# Designing a nanobody against the GTPase EngC

The target was the GTPase EngC from Catenulispora, possibly a single domain of it: MGSQRLRALGWTEGHEKAFAVLQEAAGADLIPALVTEAGDGGCTAESATGALRATYGPNLLLSMAADPLRRPLTEDWIAVRRWPDGRATAEAILSRRVTLMRQEPSR

The starting nanobody, numbered sequentially along its chain: QVQLVESGGGLVQAEGSLRLSCLVSGDTFDFLYMGWYRQAPGKQREFVARIGITGYTTYADSVRGRFTISKDNSKKTLYLQMGSLQPEDTAVYYCRLQNDYDYWGQGTQVTVSS

This is the structural model for those sequences.
Amino acid sequence: MGSQRLRALGWTEGHEKAFAVLQEAAGADLIPALVTEAGDGGCTAESATGALRATYGPNLLLSMAADPLRRPLTEDWIAVRRWPDGRATAEAILSRRVTLMRQEPSR
Amino acid sequence: QVQLVESGGGLVQAEGSLRLSCLVSGDTFDFLYMGWYRQAPGKQREFVARIGITGYTTYADSVRGRFTISKDNSKKTLYLQMGSLQPEDTAVYYCRLQNDYDYWGQGTQVTVSS
Repeated sequence: MGSQRLRALGWTEGHEKAFAVLQEAAGADLIPALVTEAGDGGCTAESATGALRATYGPNLLLSMAADPLRRPLTEDWIAVRRWPDGRATAEAILSRRVTLMRQEPSR
Repeated sequence: QVQLVESGGGLVQAEGSLRLSCLVSGDTFDFLYMGWYRQAPGKQREFVARIGITGYTTYADSVRGRFTISKDNSKKTLYLQMGSLQPEDTAVYYCRLQNDYDYWGQGTQVTVSS
């Protein structure tokens, strides 16, 4: 099923349009993925071909430092770069889900 | 395994038309993006057109209004209809298919004479 799996996960024309812009600007191999679990060091996400684990890329880390709401959260769509050595990094958030539906632990 | 067979290139006079085809064989015709890129002598490869899995199309400014990308799922074929061709459209045209992996064709030469 490959890329049609993204449609089943909620991929829309809006995501497709936004991701195409990122792909052309980045000049790197990017894939879209839906975040299923996020933490401070990285996230787990579903791609067209299955689950992957990604750490946060430098531009995303800078964005997160400037604004805590810029961190990937569950149900966000992200752009992921895969490196030749098998590593994956989250490079950008394509769309921001409504954060009021997922409260960060305040502890 | 995915294989691509490009066809439809050739020599055409300015203001003419060509239709490029990219026949996809293998287990799938299910890609996030399917597109065309081109490379003229001495230049970097550049984006021409793309169609996404939702059907949304995108074009380089230099070809907008003249070129049309489309696909036929039943024939597993990606198309580029090129109209109002100009000498600056002369290039090798490459089919590109993207999912979690990236597939490129061998290229087909398009030459537009003045």

Every structure and outcome here was computed rather than measured, by comparing predicted interfaces.

## I53D and T54E

Due to I53D and T54E, the predicted interaction was severely undermined, leaving no reliable pose. In CDR2, I53 had rested against target S3, Q4 and R7, while T54 touched target E13 and hydrogen-bonded to E16. Placing acids beside those glutamates probably caused repulsion.

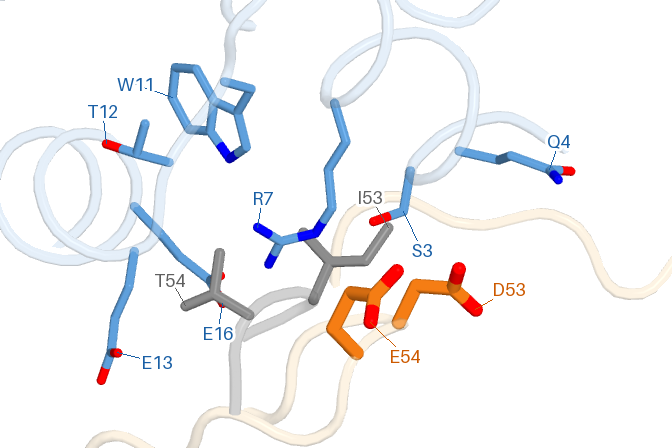
I53D and T54E near target S3, R7, E13 and E16, with old side chains gray, new ones orange and target residues blue. Throughout, dashed lines are the polar contacts of just the one model drawn; the text goes by what most predictions agree on, which may be fewer bonds.

## D30Y and D100Q

If I had to sum up D30Y with D100Q, the prediction was much worse, with no dependable pose. D30 in CDR1 had hydrogen-bonded to the target backbone at S3 and Q4, and D100 in CDR3 to target S47 and T49. Either replacement could have disturbed a polar anchor.

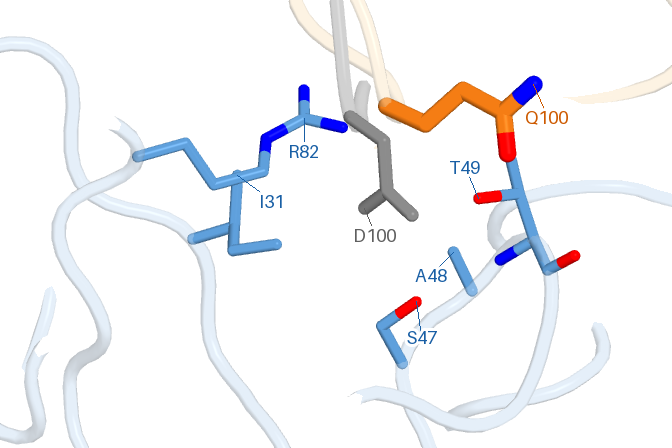
D100Q, overlaid on the earlier pose, near target I31, S47, T49 and R82.

## Y33K and D102I

Adding Y33K and D102I was expected to make binding far weaker, and the placement became uncertain. Y33 in CDR1 had lain against target E16, F19 and A20, while D102 in CDR3 had no steady partner. Lysine may have been a poor substitute for a ring on that partly hydrophobic helix.

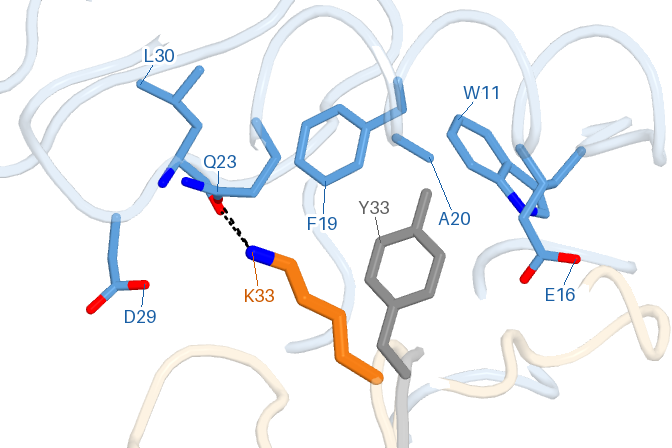
Y33K near target E16, F19, A20 and Q23.

## I53L and Y56W

Due to I53L and Y56W, the predicted interaction was reinforced, and this design became the current lead. L53 kept isoleucine's contacts. In CDR2, W56 gave up a backbone hydrogen bond to target E16 but spread beyond E13 and K17 onto E16 and A20, so its broader ring plausibly helped. Binder Q98 also gained a hydrogen bond to target Q23.

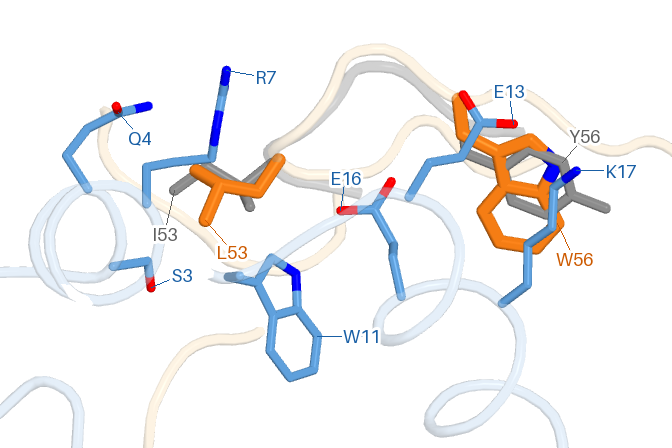
I53L and Y56W near target S3, R7, E13, E16 and K17.

## Y33F and D102T

In a word, the prediction for Y33F with D102T was better, and both were carried into the current lead. F33 lost tyrosine's hydrogen bonds but stayed against target E16, F19 and A20. T102 hydrogen-bonded to target D29, binder R96 formed a salt bridge with that same residue, and binder Q98 bonded to the backbone of target L30. Removing an acid may have let CDR3 settle closer.

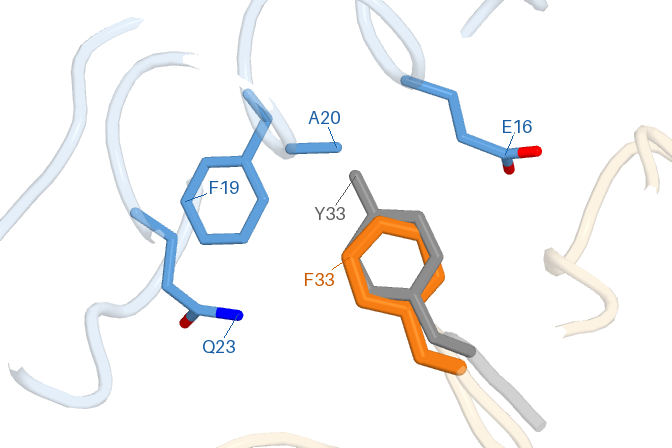
Y33F near target E16, F19, A20 and Q23.

## W56F and T102D

Adding W56F and T102D to the current lead was expected to weaken binding. The smaller F56 no longer reached target E16 or A20. D102 put a negative charge beside target D29, and binder R96 lost its salt bridge there. Both reduced coverage and repulsion could have contributed.

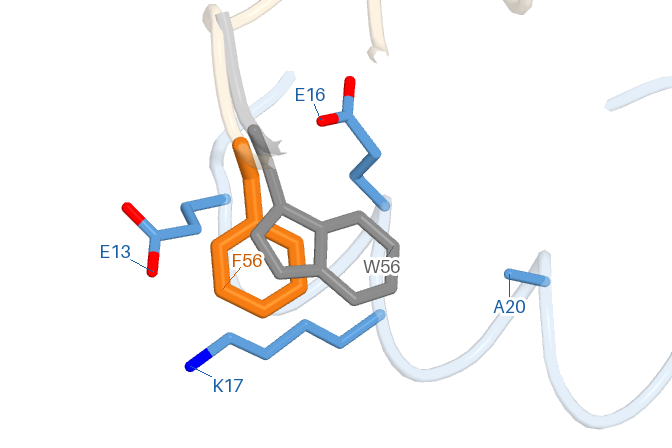
W56F near target E13, E16, K17 and A20.

## L53N and Q98M

Due to L53N and Q98M, the modelled interaction was badly undermined. N53 hydrogen-bonded to target S3 but abandoned leucine's packing against S3, L6 and R7. M98 in CDR3 touched target Q23 without glutamine's hydrogen bonds to Q23 and L30. I inferred that position 53 favored a hydrophobic side chain and position 98 a polar one.

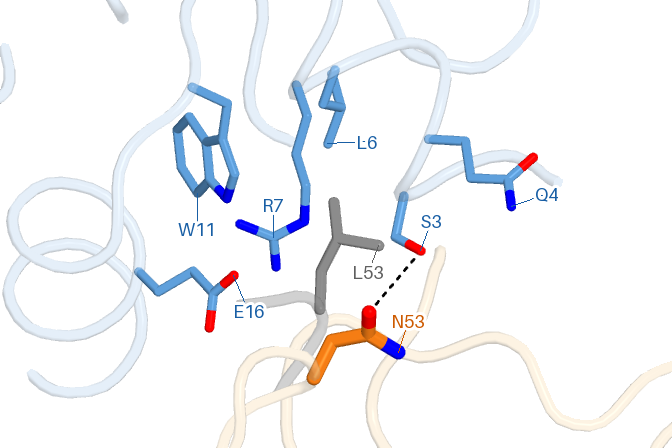
L53N near target S3, L6, R7 and E16.

## L32R and T102Q

My summary of the prediction for L32R with T102Q would be much worse. R32 in CDR1 kept leucine's contacts with target W11, F19 and P32 and added L6 and L30, while Q102 still bonded to target D29. Those contacts did not explain the drop. Burying a charge among hydrophobic residues might, as might the lost bond between binder Q98 and target L30.

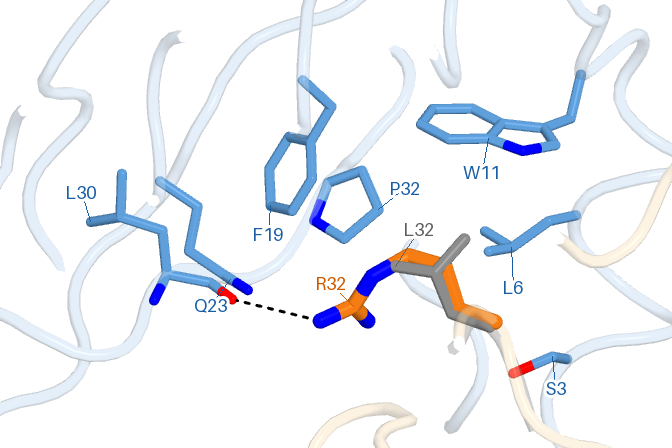
L32R near target L6, W11, F19, L30 and P32.

## D30N and Y101F

Adding D30N and Y101F was predicted to make binding weaker. N30 preserved aspartate's contacts and added a hydrogen bond to the backbone of target M1. F101 in CDR3 still leaned on target R82 but lost tyrosine's hydrogen bond to it, making the missing hydroxyl a plausible cost.

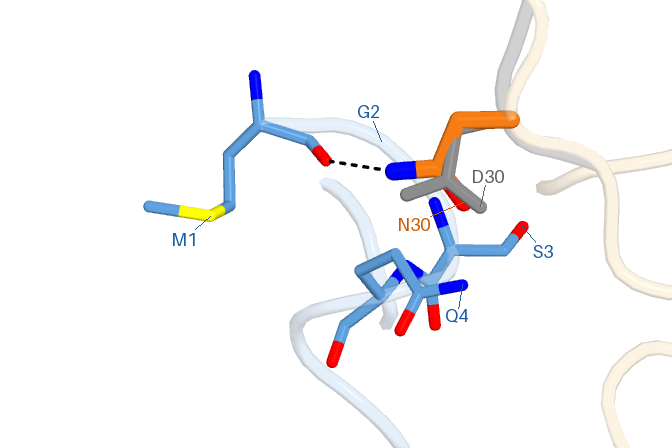
D30N near target M1, G2, S3 and Q4.

## F31Y and L53I

With F31Y and L53I, the predicted interaction was essentially undisturbed, and the current lead stayed. Either ring at CDR1 position 31 only grazed target S3. I53 touched target Q4 instead of L6, keeping S3 and R7. This tolerance suggested that tryptophan had supplied the earlier gain from I53L with Y56W.

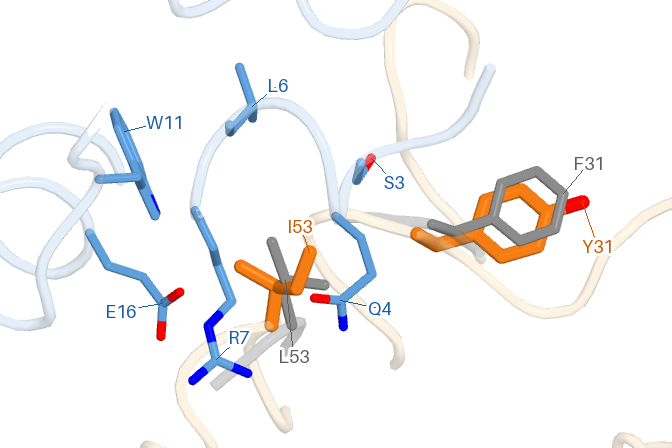
L53I and F31Y near target S3, Q4, L6 and R7.

## D30S and G52L

If I had to sum up D30S with G52L, it would be a far worse prediction, without a trustworthy pose. Serine shortened the side chain facing target G2, S3 and Q4. G52 in CDR2 had just brushed target E16, and leucine may have crowded that spot or distorted the loop.

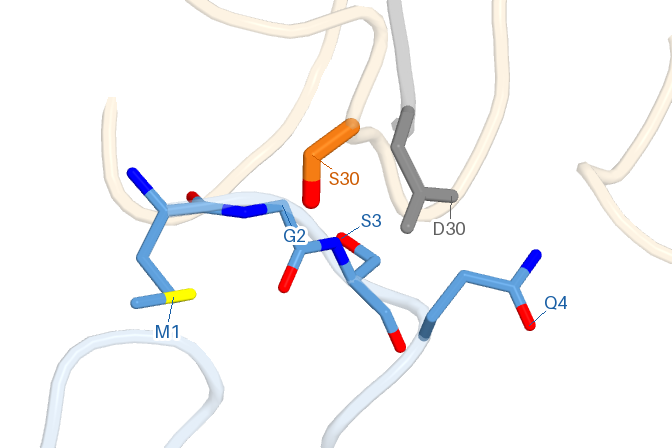
D30S, overlaid on the earlier pose, near target G2, S3 and Q4.

## L32V and T102D

Adding L32V and T102D was expected to loosen binding. The shorter V32 kept target F19 and P32 but lost W11 and the backbone hydrogen bond to S3. D102 again faced the like charge of target D29. Underfilling the hydrophobic patch and repulsion were both plausible causes.

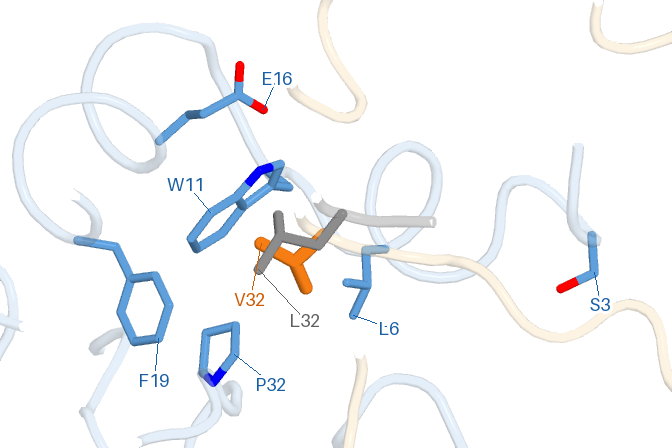
L32V near target S3, W11, F19 and P32.

## L53I and Q98R

Due to L53I and Q98R, the predicted interaction was heavily undermined, and no convincing pose emerged. Isoleucine had been tolerated at 53, so I suspected arginine. It was perhaps too long to reproduce glutamine's hydrogen bonds with target Q23 and the L30 backbone.

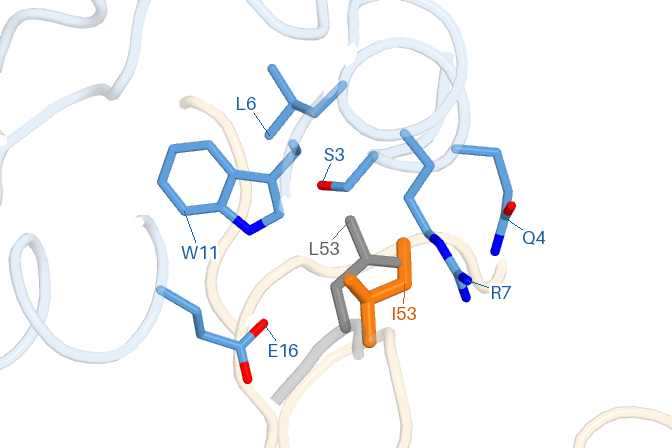
L53I, overlaid on the earlier pose, near target S3, Q4, L6 and R7.

## D30S and F31N

Put briefly, D30S with F31N was predicted to be much worse. S30 held target S3 but let go of G2 and Q4, and binder L32 and L53 also lost contacts with S3. N31, like phenylalanine, hardly met the target, though losing the ring may have altered the shape of CDR1.

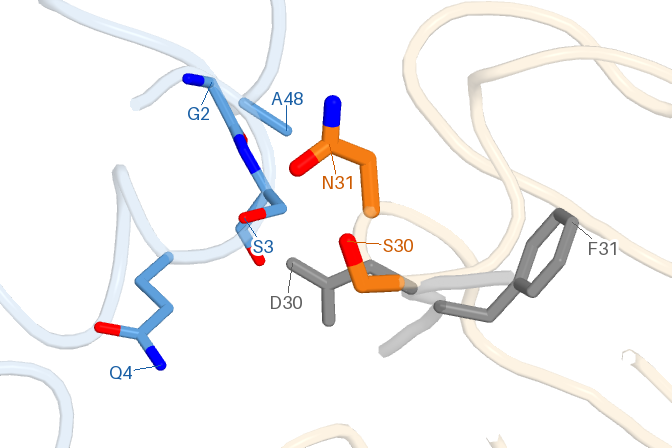
D30S and F31N near target G2, S3 and Q4.

## F33W and Y101M

Adding F33W and Y101M was expected to weaken binding greatly. W33 left target E16, F19 and A20 for Q23, suggesting that it was too bulky for phenylalanine's place. M101 lost both the packing and the hydrogen bond that tyrosine had made with target R82.

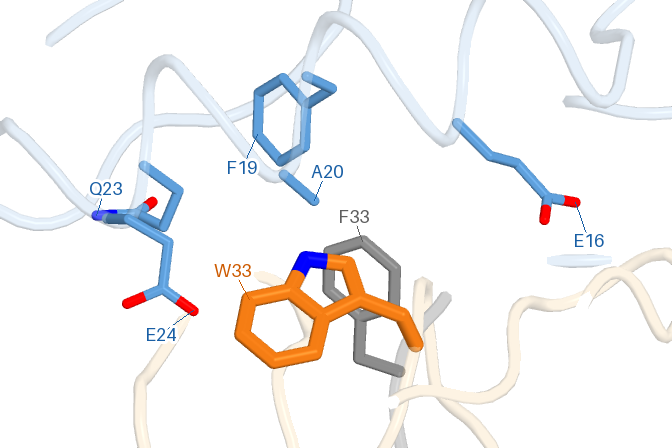
F33W near target E16, F19, A20 and Q23.

## T28P and G52P

Due to T28P and G52P, the modelled interaction was deeply undermined, with no settled placement. Binder T28 and G52 had only skimmed target M1 and E16, respectively. Proline restricts the backbone, so distortion of CDR1 or CDR2 seemed likelier than lost contacts.

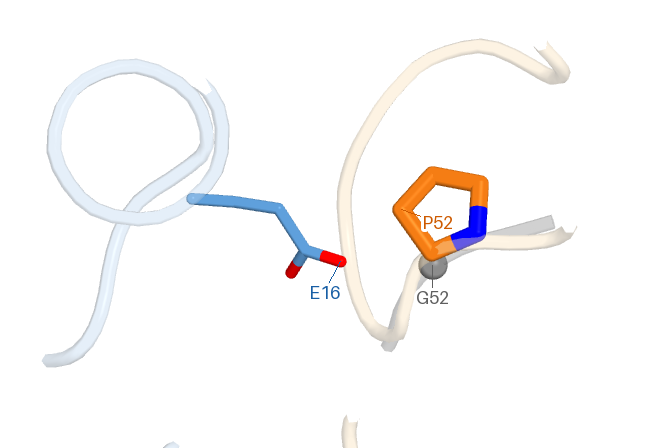
G52P near target E16.

## L32F and W56Y

One word for the prediction on L32F with W56Y would be worse. F32 gained packing against target S3 and L6 but lost W11. Y56, like phenylalanine before it, covered target E13 and K17 while missing E16 and A20, again suggesting that tryptophan's breadth mattered.

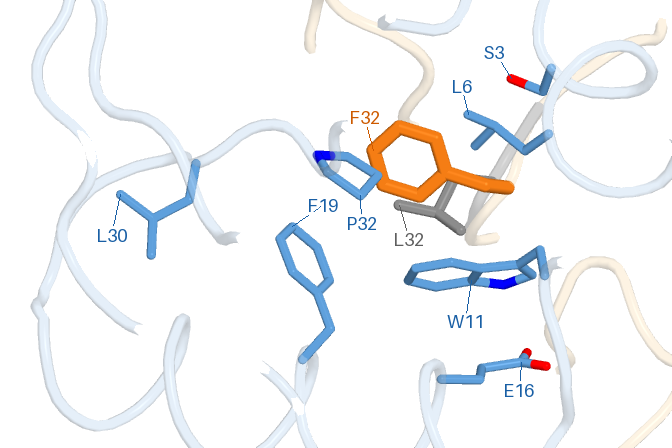
L32F near target S3, L6, W11, F19 and P32.

## D30Y and G55H

Adding D30Y and G55H was expected to leave binding about the same, so the current lead was retained. Y30 bonded to target S3 backbone to backbone and lay against Q4, while H55 in CDR2 found no steady partner. Tyrosine's acceptance here pointed to D100Q in the earlier D30Y design, although the rest of the binder had since changed.

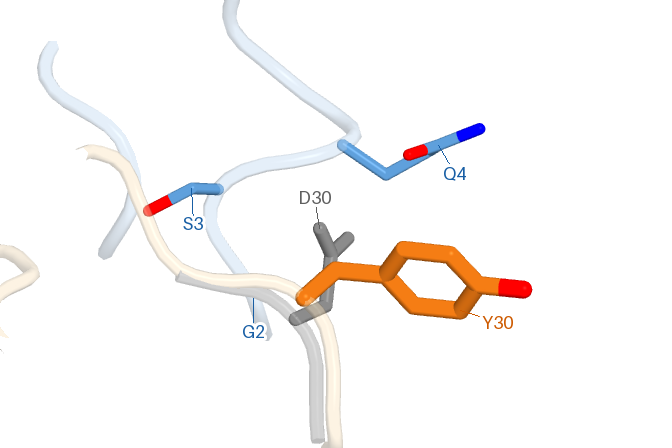
D30Y near target G2, S3 and Q4.

## F31I and Q98R

Due to F31I and Q98R, the predicted interaction was sharply undermined, and the pose was unresolved. F31 had made little contact, whereas Q98 had bonded to target Q23 and L30. Arginine at 98 was again the suspect, though losing the ring at 31 could also have mattered.

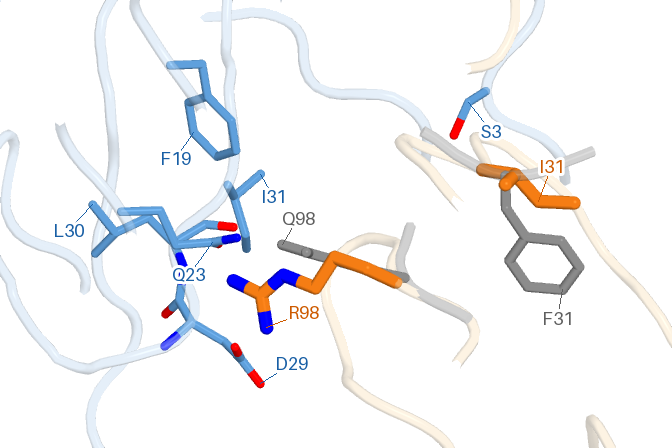
Q98R and F31I, overlaid on the earlier pose, near target S3, Q23, D29 and L30.

## The final design

The best design carried Y33F, I53L, Y56W and D102T. It was predicted to be far better than the start, with a confidently modelled interface.

Its sequence was: QVQLVESGGGLVQAEGSLRLSCLVSGDTFDFLFMGWYRQAPGKQREFVARIGLTGWTTYADSVRGRFTISKDNSKKTLYLQMGSLQPEDTAVYYCRLQNDYTYWGQGTQVTVSS

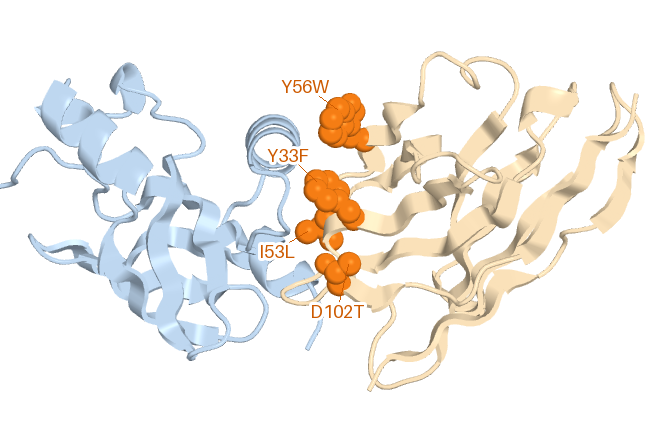
The final complex, with the target pale blue, the binder pale orange and side chains that differ from the start as orange spheres.

## What this target wanted

Because changes came in pairs, each preference was an inference. The predictions favored hydrophobic side chains of the right size: binder L32 against target W11, F19 and P32, F33 against F19 and A20, leucine or isoleucine at 53 near R7, and a broad W56 along the helix from E13 to A20.

They also favored polar partners around that core: binder T54 for target E16, Q98 for Q23 and L30, D100 for S47 and T49, Y101 for R82, and R96 with a neutral T102 for D29. Binder D30 held the target's N-terminus, though tyrosine was tolerated there.

The predictions argued against acids at binder positions 53, 54 and 102, positive charges at 32, 33 and 98, tryptophan at 33 and serine at 30. They also favored keeping glycine at 52 and an aromatic ring at 31, even though both made little direct contact.